Side-chain requirements of a nanobody directed at bacterial ribonuclease P protein

The site on the protein component of bacterial ribonuclease P posed a problem of mixed chemistry: aromatic and aliphatic side chains lay among acidic and basic ones, spread over strands and loops. A binder had to cover nonpolar surface while accommodating polar groups that would otherwise interact with water.

Target sequence: MHTRKEELAAIKMLTARSEFLIVQGKGKKWVSHGLILQMRPNDLGHIRTGYTVTKKIDKSAVKRNRIKRRLRSVAADVLPHYALDGHDYILVGRKLSATRSYDTLVDDLKWCLRRSGFSRIQEK

Starting nanobody (VHH): EVQLVESGGGLVQPGRSLTLSCAASGFTVKGVYLGWYRQAPGKQRELVAAINGGWTYYADSVKGRFTISRDNAKNSIYLQMNSLRPEDTALYYCAAYLYATFQLYWGQGTQVTVSS

Co-folded model of the target and the binder:
């Protein structure tokens, strides 16, 4: 009865600023309309995630936190089934992150993973 | 140049076993994220098993039946496939993720057909 999504429901988060900066500085990124995916391998054998929205996207902390919440939900629906273990992933908010439909943001993240080539599912 | 060459595919009866091999050249397999993907007709290519460092991954459909392994001395990776089912019929690809280039490299594939 267990699925990979259920087993990974509590996706671990990047909590240290230094680890966050390593992914942003030495990782690779893929840009979609609704989000940017940054990615770097780790030595942990599992997924870790991080979420960031700069003041350039929205000056309101309340609105930035809403965008982060949307991105976190998108990651929870997509990463357990499509993403490779052993990587750190950061989702970066864009101007459209707040207003794009949830399903379209899901498609954006899937697209980033497929374009990276580092996905469990590969299209022809 | 990076090359991956699969071998060991064939026609086998259900319940039997088969070992796939992948010989790598142009890079050392030690410390590389390595995987086996498969693609059945009309389906997307999917990750079946992966190995990196001390950890492995298996798709639910093959867990307990398939085992991925690496031989650093022979610069090769293997997929041991036991208790084969018709649903395992697919073209199997060896893949390597080289982080220095952020590129995924593929072999040409080896066909596995499970049929009575």
């Amino acid at each position: 009865m267990h699925t990979r999504k259920e087993e990974l429901a509590a996706i671990k988060m990047l909590t240290a600023r230094s680890e966050f900066l390593i992914v942003q500085g030495k990782g690779k990124k893929w840009v979609s309309h609704g989000l940017i995916l940054q990615m770097r391998p780790n030595d942990l054998g599992h997924i870790r995630t991080g979420y960031t929205v700069t003041k350039k996207i929205d000056k309101s902390a309340v609105k930035r936190n809403r965008i982060k919440r949307r991105l976190r939900s998108v990651a929870a629906d997509v990463l357990p089934h499509y993403a490779l273990d052993g990587h750190d992933y950061i989702l970066v908010g864009r101007k459209l992150s707040a207003t794009r439909s949830y399903d379209t943001l899901v498609d954006d993240l899937k697209w980033c993973l497929r374009r990276s080539g580092f996905s469990r599912i590969q299209e022809k | 140049e990076v090359q991956l060459v699969e071998s060991g595919g064939g026609l086998v009866q259900p319940g039997r076993s088969l070992t796939l091999s992948c010989a790598a050249s142009g890079f050392t397999v030690k410390g590389v994220y390595l995987g086996w993907y498969r693609q059945a007709p009309g389906k997307q290519r999917e990750l079946v098993a992966a190995i990196n460092g001390g950890w492995t991954y298996y798709a639910d459909s093959v867990k307990g039946r398939f085992t991925i392994s690496r031989d650093n001395a022979k610069n090769s990776i293997y997929l041991q496939m036991n208790s084969l089912r018709p649903e395992d019929t697919a073209l199997y690809y060896c893949a390597a993720y080289l982080y220095a280039t952020f590129q995924l490299y593929w072999g040409q594939g080896t066909q596995v057909t499970v049929s009575s």

All structures and effects on binding were computed, so they are plausible estimates rather than measurements. Residues are numbered sequentially along each chain, not by an antibody scheme. Each mutant was made from, and compared with, the best design so far, called the reference.

1. Y99I/F102R changed the binder's CDR3 loop. Tyr99 had packed against target Pro41, His87 and Phe118 and hydrogen-bonded to His87, while Phe102 had touched target Lys28 and Phe118. Compared with the reference, the mutant showed a large loss of predicted affinity. It could not be placed reliably on the target. Losing both rings around Phe118 was a plausible cause, although the swaps could not be judged separately.

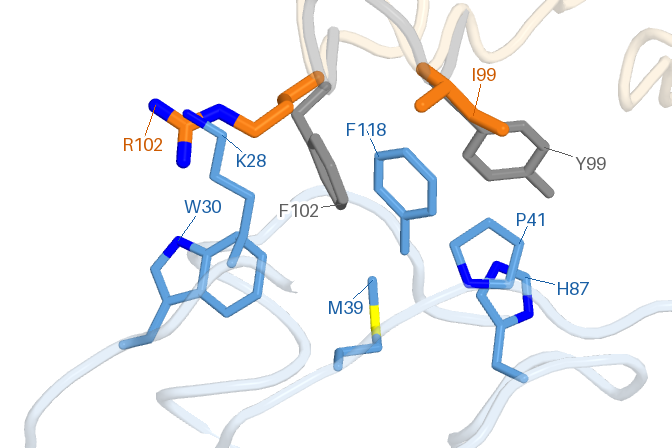
Y99I/F102R laid onto the reference pose, with old side chains in gray, new ones in orange and target residues, including Lys28, Pro41, His87 and Phe118, in blue. Dashes in these pictures mark polar contacts in a single prediction; the text follows the consensus of the predictions, so the two can differ.

2. Y99S/F102Q put neutral polar side chains in place of the same rings, which had covered target Lys28, Pro41, His87 and Phe118. In this mutant, the binder's modelled hold was much weaker. No dependable pose emerged. Serine and glutamine can form hydrogen bonds, but probably could not replace the broad packing surface of the rings.

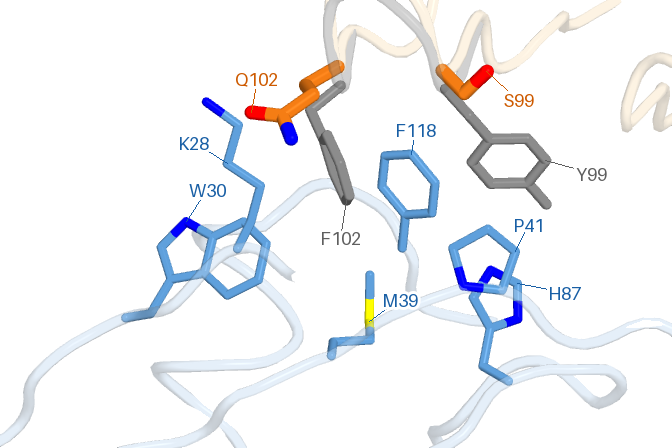
Y99S/F102Q laid onto the reference pose beside target Lys28, Pro41, His87 and Phe118.

3. G31T/L34M altered two CDR1 residues that had made no steady contact with the target. These swaps greatly strengthened predicted binding, and both were carried forward. Neither new residue made steady contact either, but the CDR2 contacts shifted. Binder Trp55 gained target Leu44, and binder Tyr57 gave up its packing and hydrogen bond with target Arg120 to lie against Gly45 and Asp85. Direct contacts did not explain the gain; threonine may have restrained the loop, or methionine may have improved internal packing.

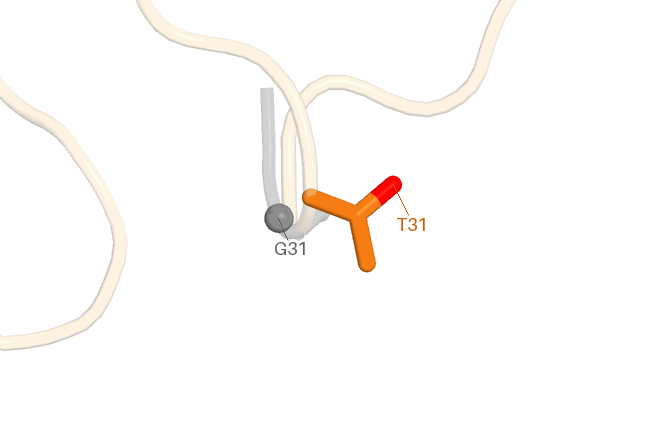
G31T in close-up, with no target residue near enough to be drawn.

4. W55R/F102G removed a ring from both CDR2 and CDR3. In the new reference, Trp55 had rested on target Leu44 and Gly45, and Phe102 on target Lys28, Trp30 and Phe118. The mutant was predicted to be a far weaker binder than the reference. Its position on the target was uncertain, perhaps because two separate patches had lost their packing at once.

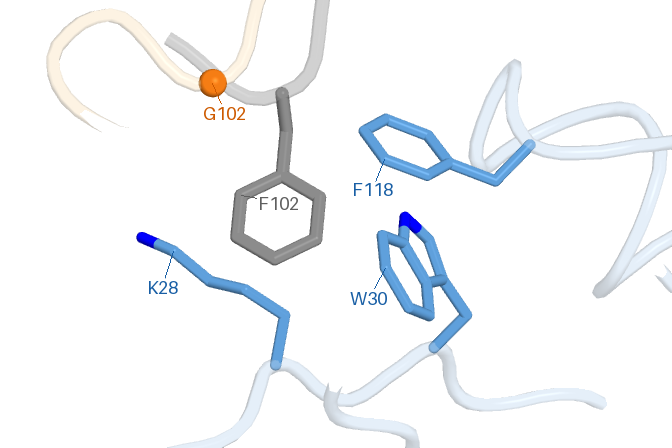
F102G laid onto the reference pose near target Lys28, Trp30 and Phe118.

5. Y33K/W55D introduced charges into CDR1 and CDR2. Tyr33 had touched target Leu84 and His87 and hydrogen-bonded to the Asp85 backbone, while Trp55 had covered target Leu44 and Gly45. With these swaps present, the computed hold loosened sharply. No reliable complex was obtained. Charged groups are costly to remove from water and presumably made poor substitutes for rings lying against leucine and backbone.

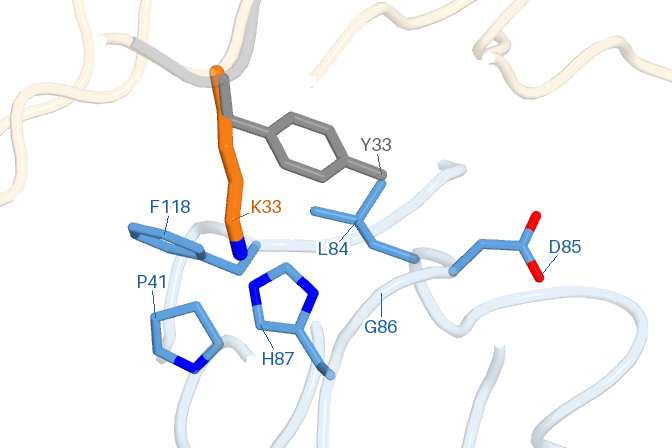
Y33K laid onto the reference pose near target Leu84, Asp85 and His87.

6. W55N/Y57H placed smaller polar residues in CDR2, where Trp55 had contacted target Leu44 and Gly45, and Tyr57 target Gly45 and Asp85. Relative to the reference, the mutant lost predicted affinity. Asn55 retained only Gly45, and His57 exchanged the tyrosine's packing for a hydrogen bond to Asp85. That bond apparently did not make up for the lost surface.

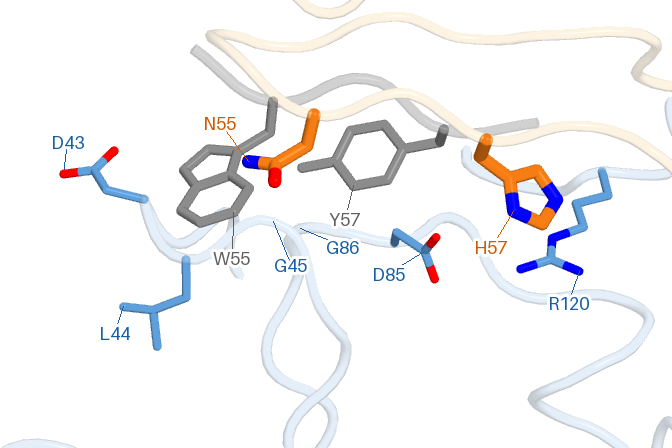
W55N/Y57H with target Leu44, Gly45, Asp85 and their neighbours.

7. Y97M/F102N replaced two CDR3 rings that shared target Phe118. Tyr97 had also touched target Leu84, and Phe102 target Lys28 and Trp30. The predicted hold of this mutant was much weaker. Its contacts could not be assigned with confidence, but a flexible methionine and a small amide probably enclosed Phe118 less well.

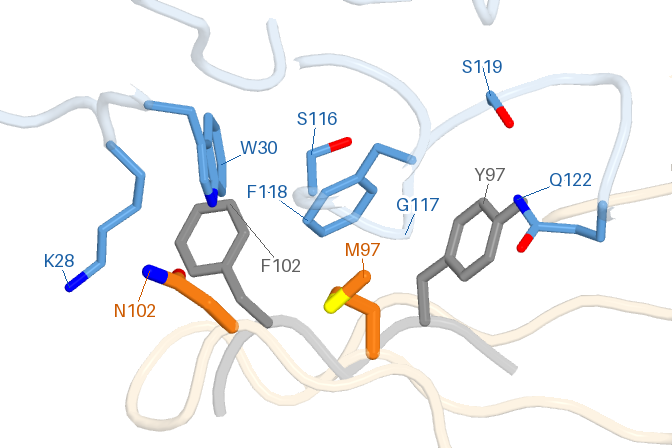
Y97M/F102N with target residues including Lys28, Trp30 and Phe118.

8. F102W/Q103I enlarged the CDR3 ring that had met target Lys28, Trp30 and Phe118, and replaced a glutamine that had only grazed Phe118. The pair strengthened predicted binding and was carried into the reference. Trp102 kept the earlier contacts and added target Gly27, Met39 and Pro41, although binder Tyr33 lost its packing against target Leu84. Ile103 remained marginal to the interface. The wider reach of the indole ring was the likeliest explanation, but neither swap was tested alone.

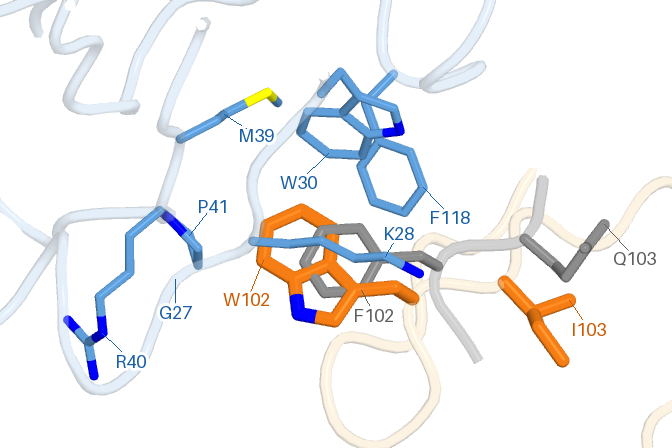
F102W/Q103I with target Gly27, Lys28, Trp30, Met39, Arg40, Pro41 and Phe118.

9. N52R/Y97W changed CDR2 Asn52, which had brushed target Asn42, and CDR3 Tyr97, which had lain against target Leu84 and Phe118. The mutant was a weaker predicted binder than the reference. Arg52 formed a salt bridge with target Asp43 and a hydrogen bond to the Asn42 backbone, and Trp97 kept the tyrosine's partners. However, binder Trp55 lost target Leu44, and binder Tyr57 moved from target Gly45 and Asp85 back to Arg120. The disturbed CDR2 packing may have outweighed the new polar contacts.

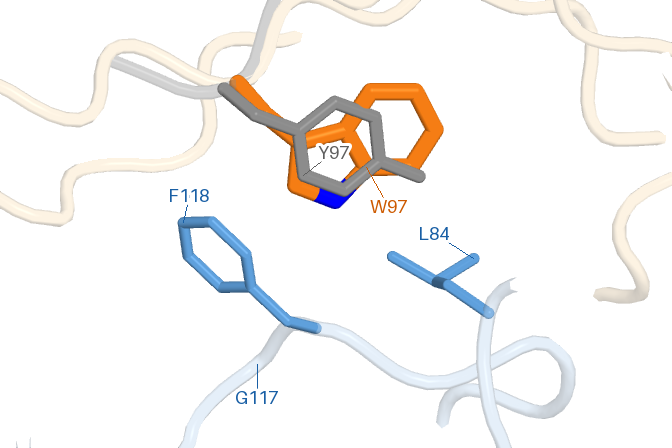
Y97W with target Leu84, Gly117 and Phe118.

10. W55M/W102R replaced two binder tryptophans. Trp55 had covered target Leu44 and Gly45 and hydrogen-bonded to the Asp43 backbone, while Trp102 had spanned the target patch around Trp30, Met39 and Phe118. With both swaps present, the modelled hold loosened greatly. No trustworthy pose was found. Methionine lacks the indole's hydrogen-bond donor, and arginine probably suited poorly a largely nonpolar patch bordered by target Lys28.

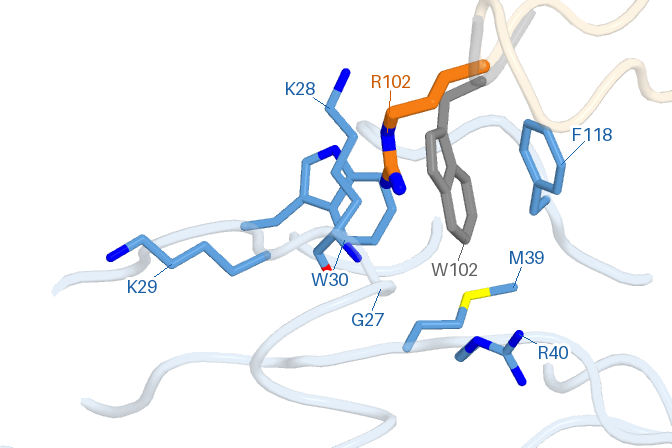
W102R laid onto the reference pose near target Lys28, Trp30, Met39 and Phe118.

11. Y99L/W102R altered the CDR3 residues that shared target Pro41 and Phe118, with Tyr99 also bonded to target His87. Against the reference, the mutant showed a large drop in predicted affinity. Its placement was unresolved. As with Y99I/F102R, an aliphatic residue paired with arginine seemed unable to stand in for the rings.

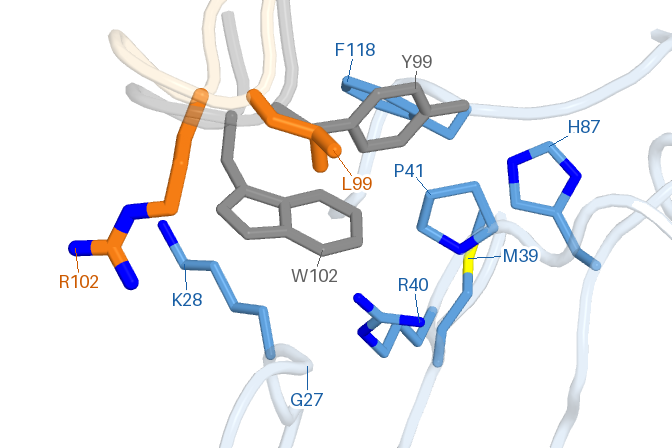
Y99L/W102R laid onto the reference pose near target Met39, Pro41, His87 and Phe118.

12. Y33H/N52G shortened two binder side chains. Tyr33 had packed against target His87 and bonded to the Asp85 backbone, whereas Asn52 had only skimmed target Asn42. In this mutant, the computed hold was far weaker. His33 made only glancing contacts and Gly52 no steady ones. Binder Trp55, Asp60 and Trp102 also lost target Leu44, Thr3 and Gly27, respectively. Histidine may have been too short to reach Asp85, and glycine may have loosened CDR2.

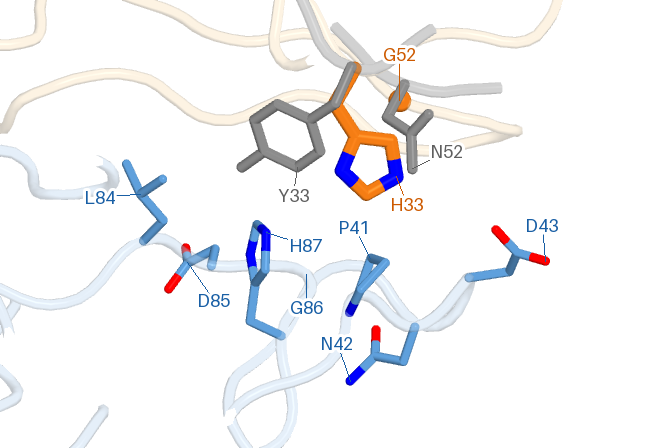
Y33H/N52G with target residues including Asn42, Asp85 and His87.

13. Y97R/L104I changed CDR3 Tyr97, which had sat against target Leu84 and Phe118, and Leu104, which had lightly touched target Gly117, Phe118 and Gln122. These swaps greatly weakened predicted binding. The binder adopted a different pose, in which Arg97 formed a salt bridge with target Asp85 and a hydrogen bond to the Ala83 backbone. Ile104 packed against target Glu6 and shared a backbone hydrogen bond with it. These contacts probably reflected a poorer alternative to the original fit.

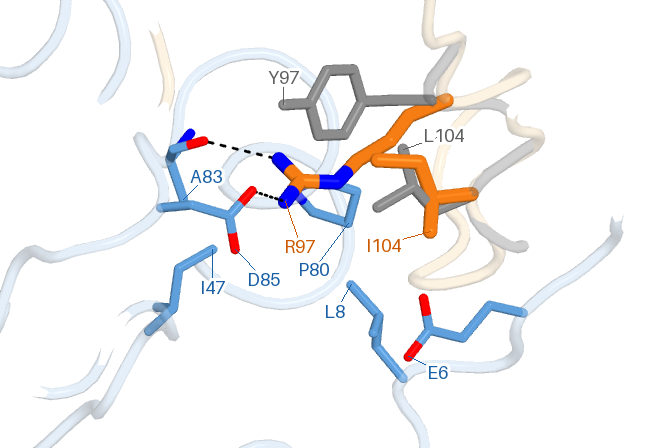
Y97R/L104I with the old binder laid onto the new pose, near target Glu6, Ala83 and Asp85.

14. Y97T/Y99M removed two CDR3 tyrosines that together had covered target Pro41, Leu84, His87 and Phe118. The mutant was expected to bind far more weakly than the reference. It had no well-defined pose. The likely costs were reduced aromatic packing and loss of the hydrogen bond to His87.

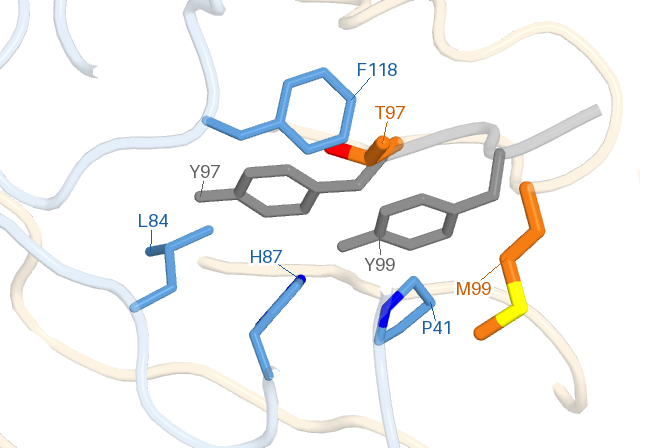
Y97T/Y99M laid onto the reference pose near target Pro41, Leu84, His87 and Phe118.

15. Y57H/Y99W exchanged two binder tyrosines for other rings. Tyr57 had touched target Gly45 and Asp85, and Tyr99 target Pro41, His87 and Phe118. With these swaps present, the predicted hold loosened. Trp99 preserved the packing and the His87 hydrogen bond, while His57 bonded to Asp85 and the Gly45 backbone and still packed against Asp85. Binder Tyr33 and Trp55 gained packing with target Asp85 and Asp43, respectively. The contacts did not readily explain the decline.

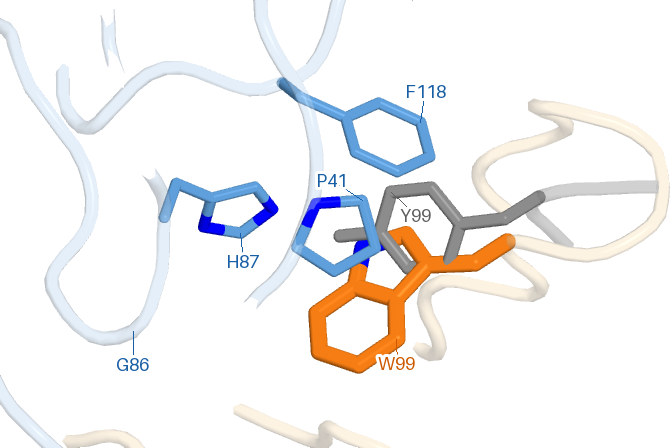
Y99W with target Pro41, Gly86, His87 and Phe118.

16. Y97H/Y99M again changed the binder tyrosines beside target Phe118, of which Tyr97 had reached target Leu84 and Tyr99 had bonded to target His87. Compared with the reference, the mutant showed a large loss of computed affinity. His97 kept Phe118 but lost Leu84, and Met99 kept its packing partners without the hydrogen bond. Binder Tyr33 regained Leu84, while binder Asp60 and Trp102 lost target Thr3 and Gly27. Touching much the same residues was apparently insufficient without the tyrosines' shape and hydrogen bonding.

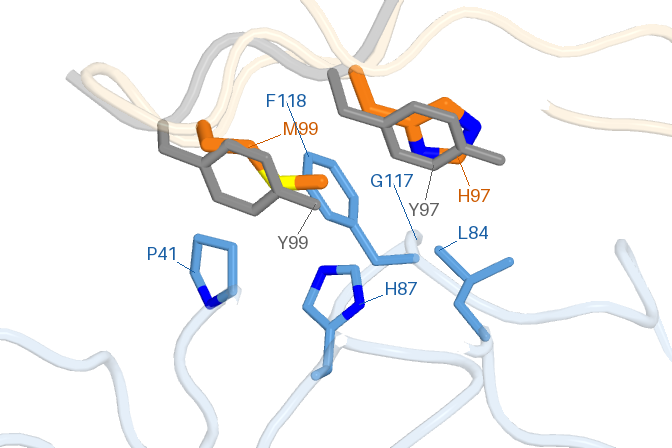
Y97H/Y99M with target Pro41, Leu84, His87, Gly117 and Phe118.

17. Y97P/W102I replaced binder Tyr97, which had contacted target Leu84 and Phe118, and Trp102, which had covered the target patch around Trp30 and Met39. In this mutant, the modelled hold was much weaker. No reliable placement was obtained. Proline may have distorted CDR3, and isoleucine probably could not span the surface covered by the indole.

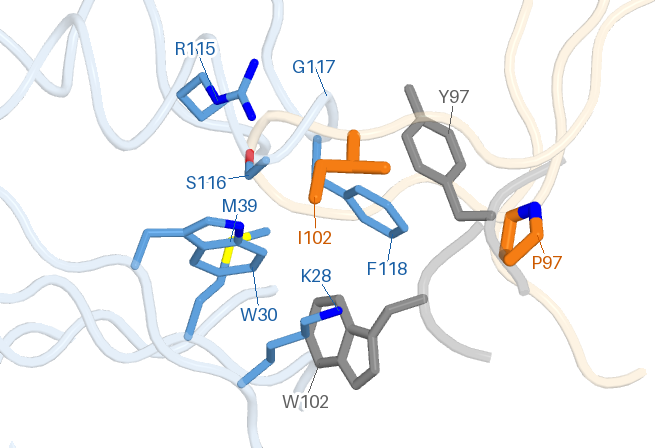
Y97P/W102I laid onto the reference pose near target Lys28, Trp30, Met39 and Phe118.

The best design overall was mutant 8, which carried G31T/L34M/F102W/Q103I and was predicted to bind far better than the starting nanobody, with a confidently modelled interface.

Final sequence: EVQLVESGGGLVQPGRSLTLSCAASGFTVKTVYMGWYRQAPGKQRELVAAINGGWTYYADSVKGRFTISRDNAKNSIYLQMNSLRPEDTALYYCAAYLYATWILYWGQGTQVTVSS

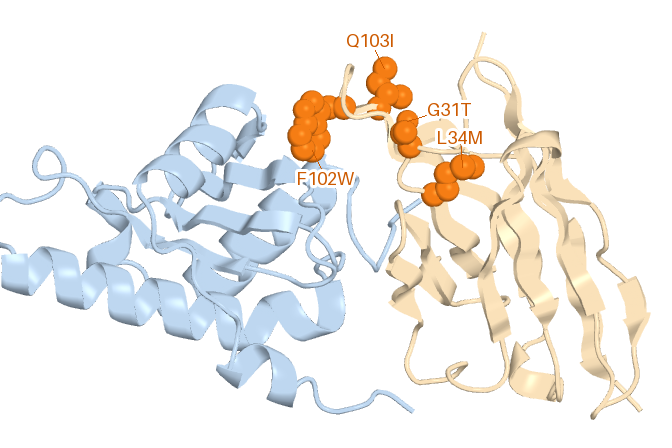
The whole final complex, with the target in pale blue, the binder in pale orange and the G31T/L34M/F102W/Q103I side chains as orange spheres.

The predictions favored an aromatic CDR3 gathered around target Phe118, although the paired swaps left each single-position preference an inference. Binder position 97 was best served by tyrosine reaching target Leu84, position 99 by tyrosine packing against and hydrogen-bonding to target His87, and position 102 by tryptophan extending over target Trp30, Met39 and Pro41.

Outside CDR3, the favored binder kept Tyr33 bonded to the target's Asp85 backbone, with Trp55 and Tyr57 covering target Leu44, Gly45 and Asp85. The binder's Thr31 and Met34 helped as a pair without steady contact. Its framework residues Tyr37, Arg45 and Leu47 hydrogen-bonded to the target backbone at Ser119, Gln122 and Arg120, but were never varied.

The predictions disfavored replacing the interface rings with small, aliphatic or charged side chains, and mutants that put histidine in place of tyrosine also fell behind. Added salt bridges or hydrogen bonds to target Asp43 and Asp85 did not rescue mutants that lost packing. Overall, they favored broad aromatic contact, with hydrogen bonds supplied by the rings already packed against the target.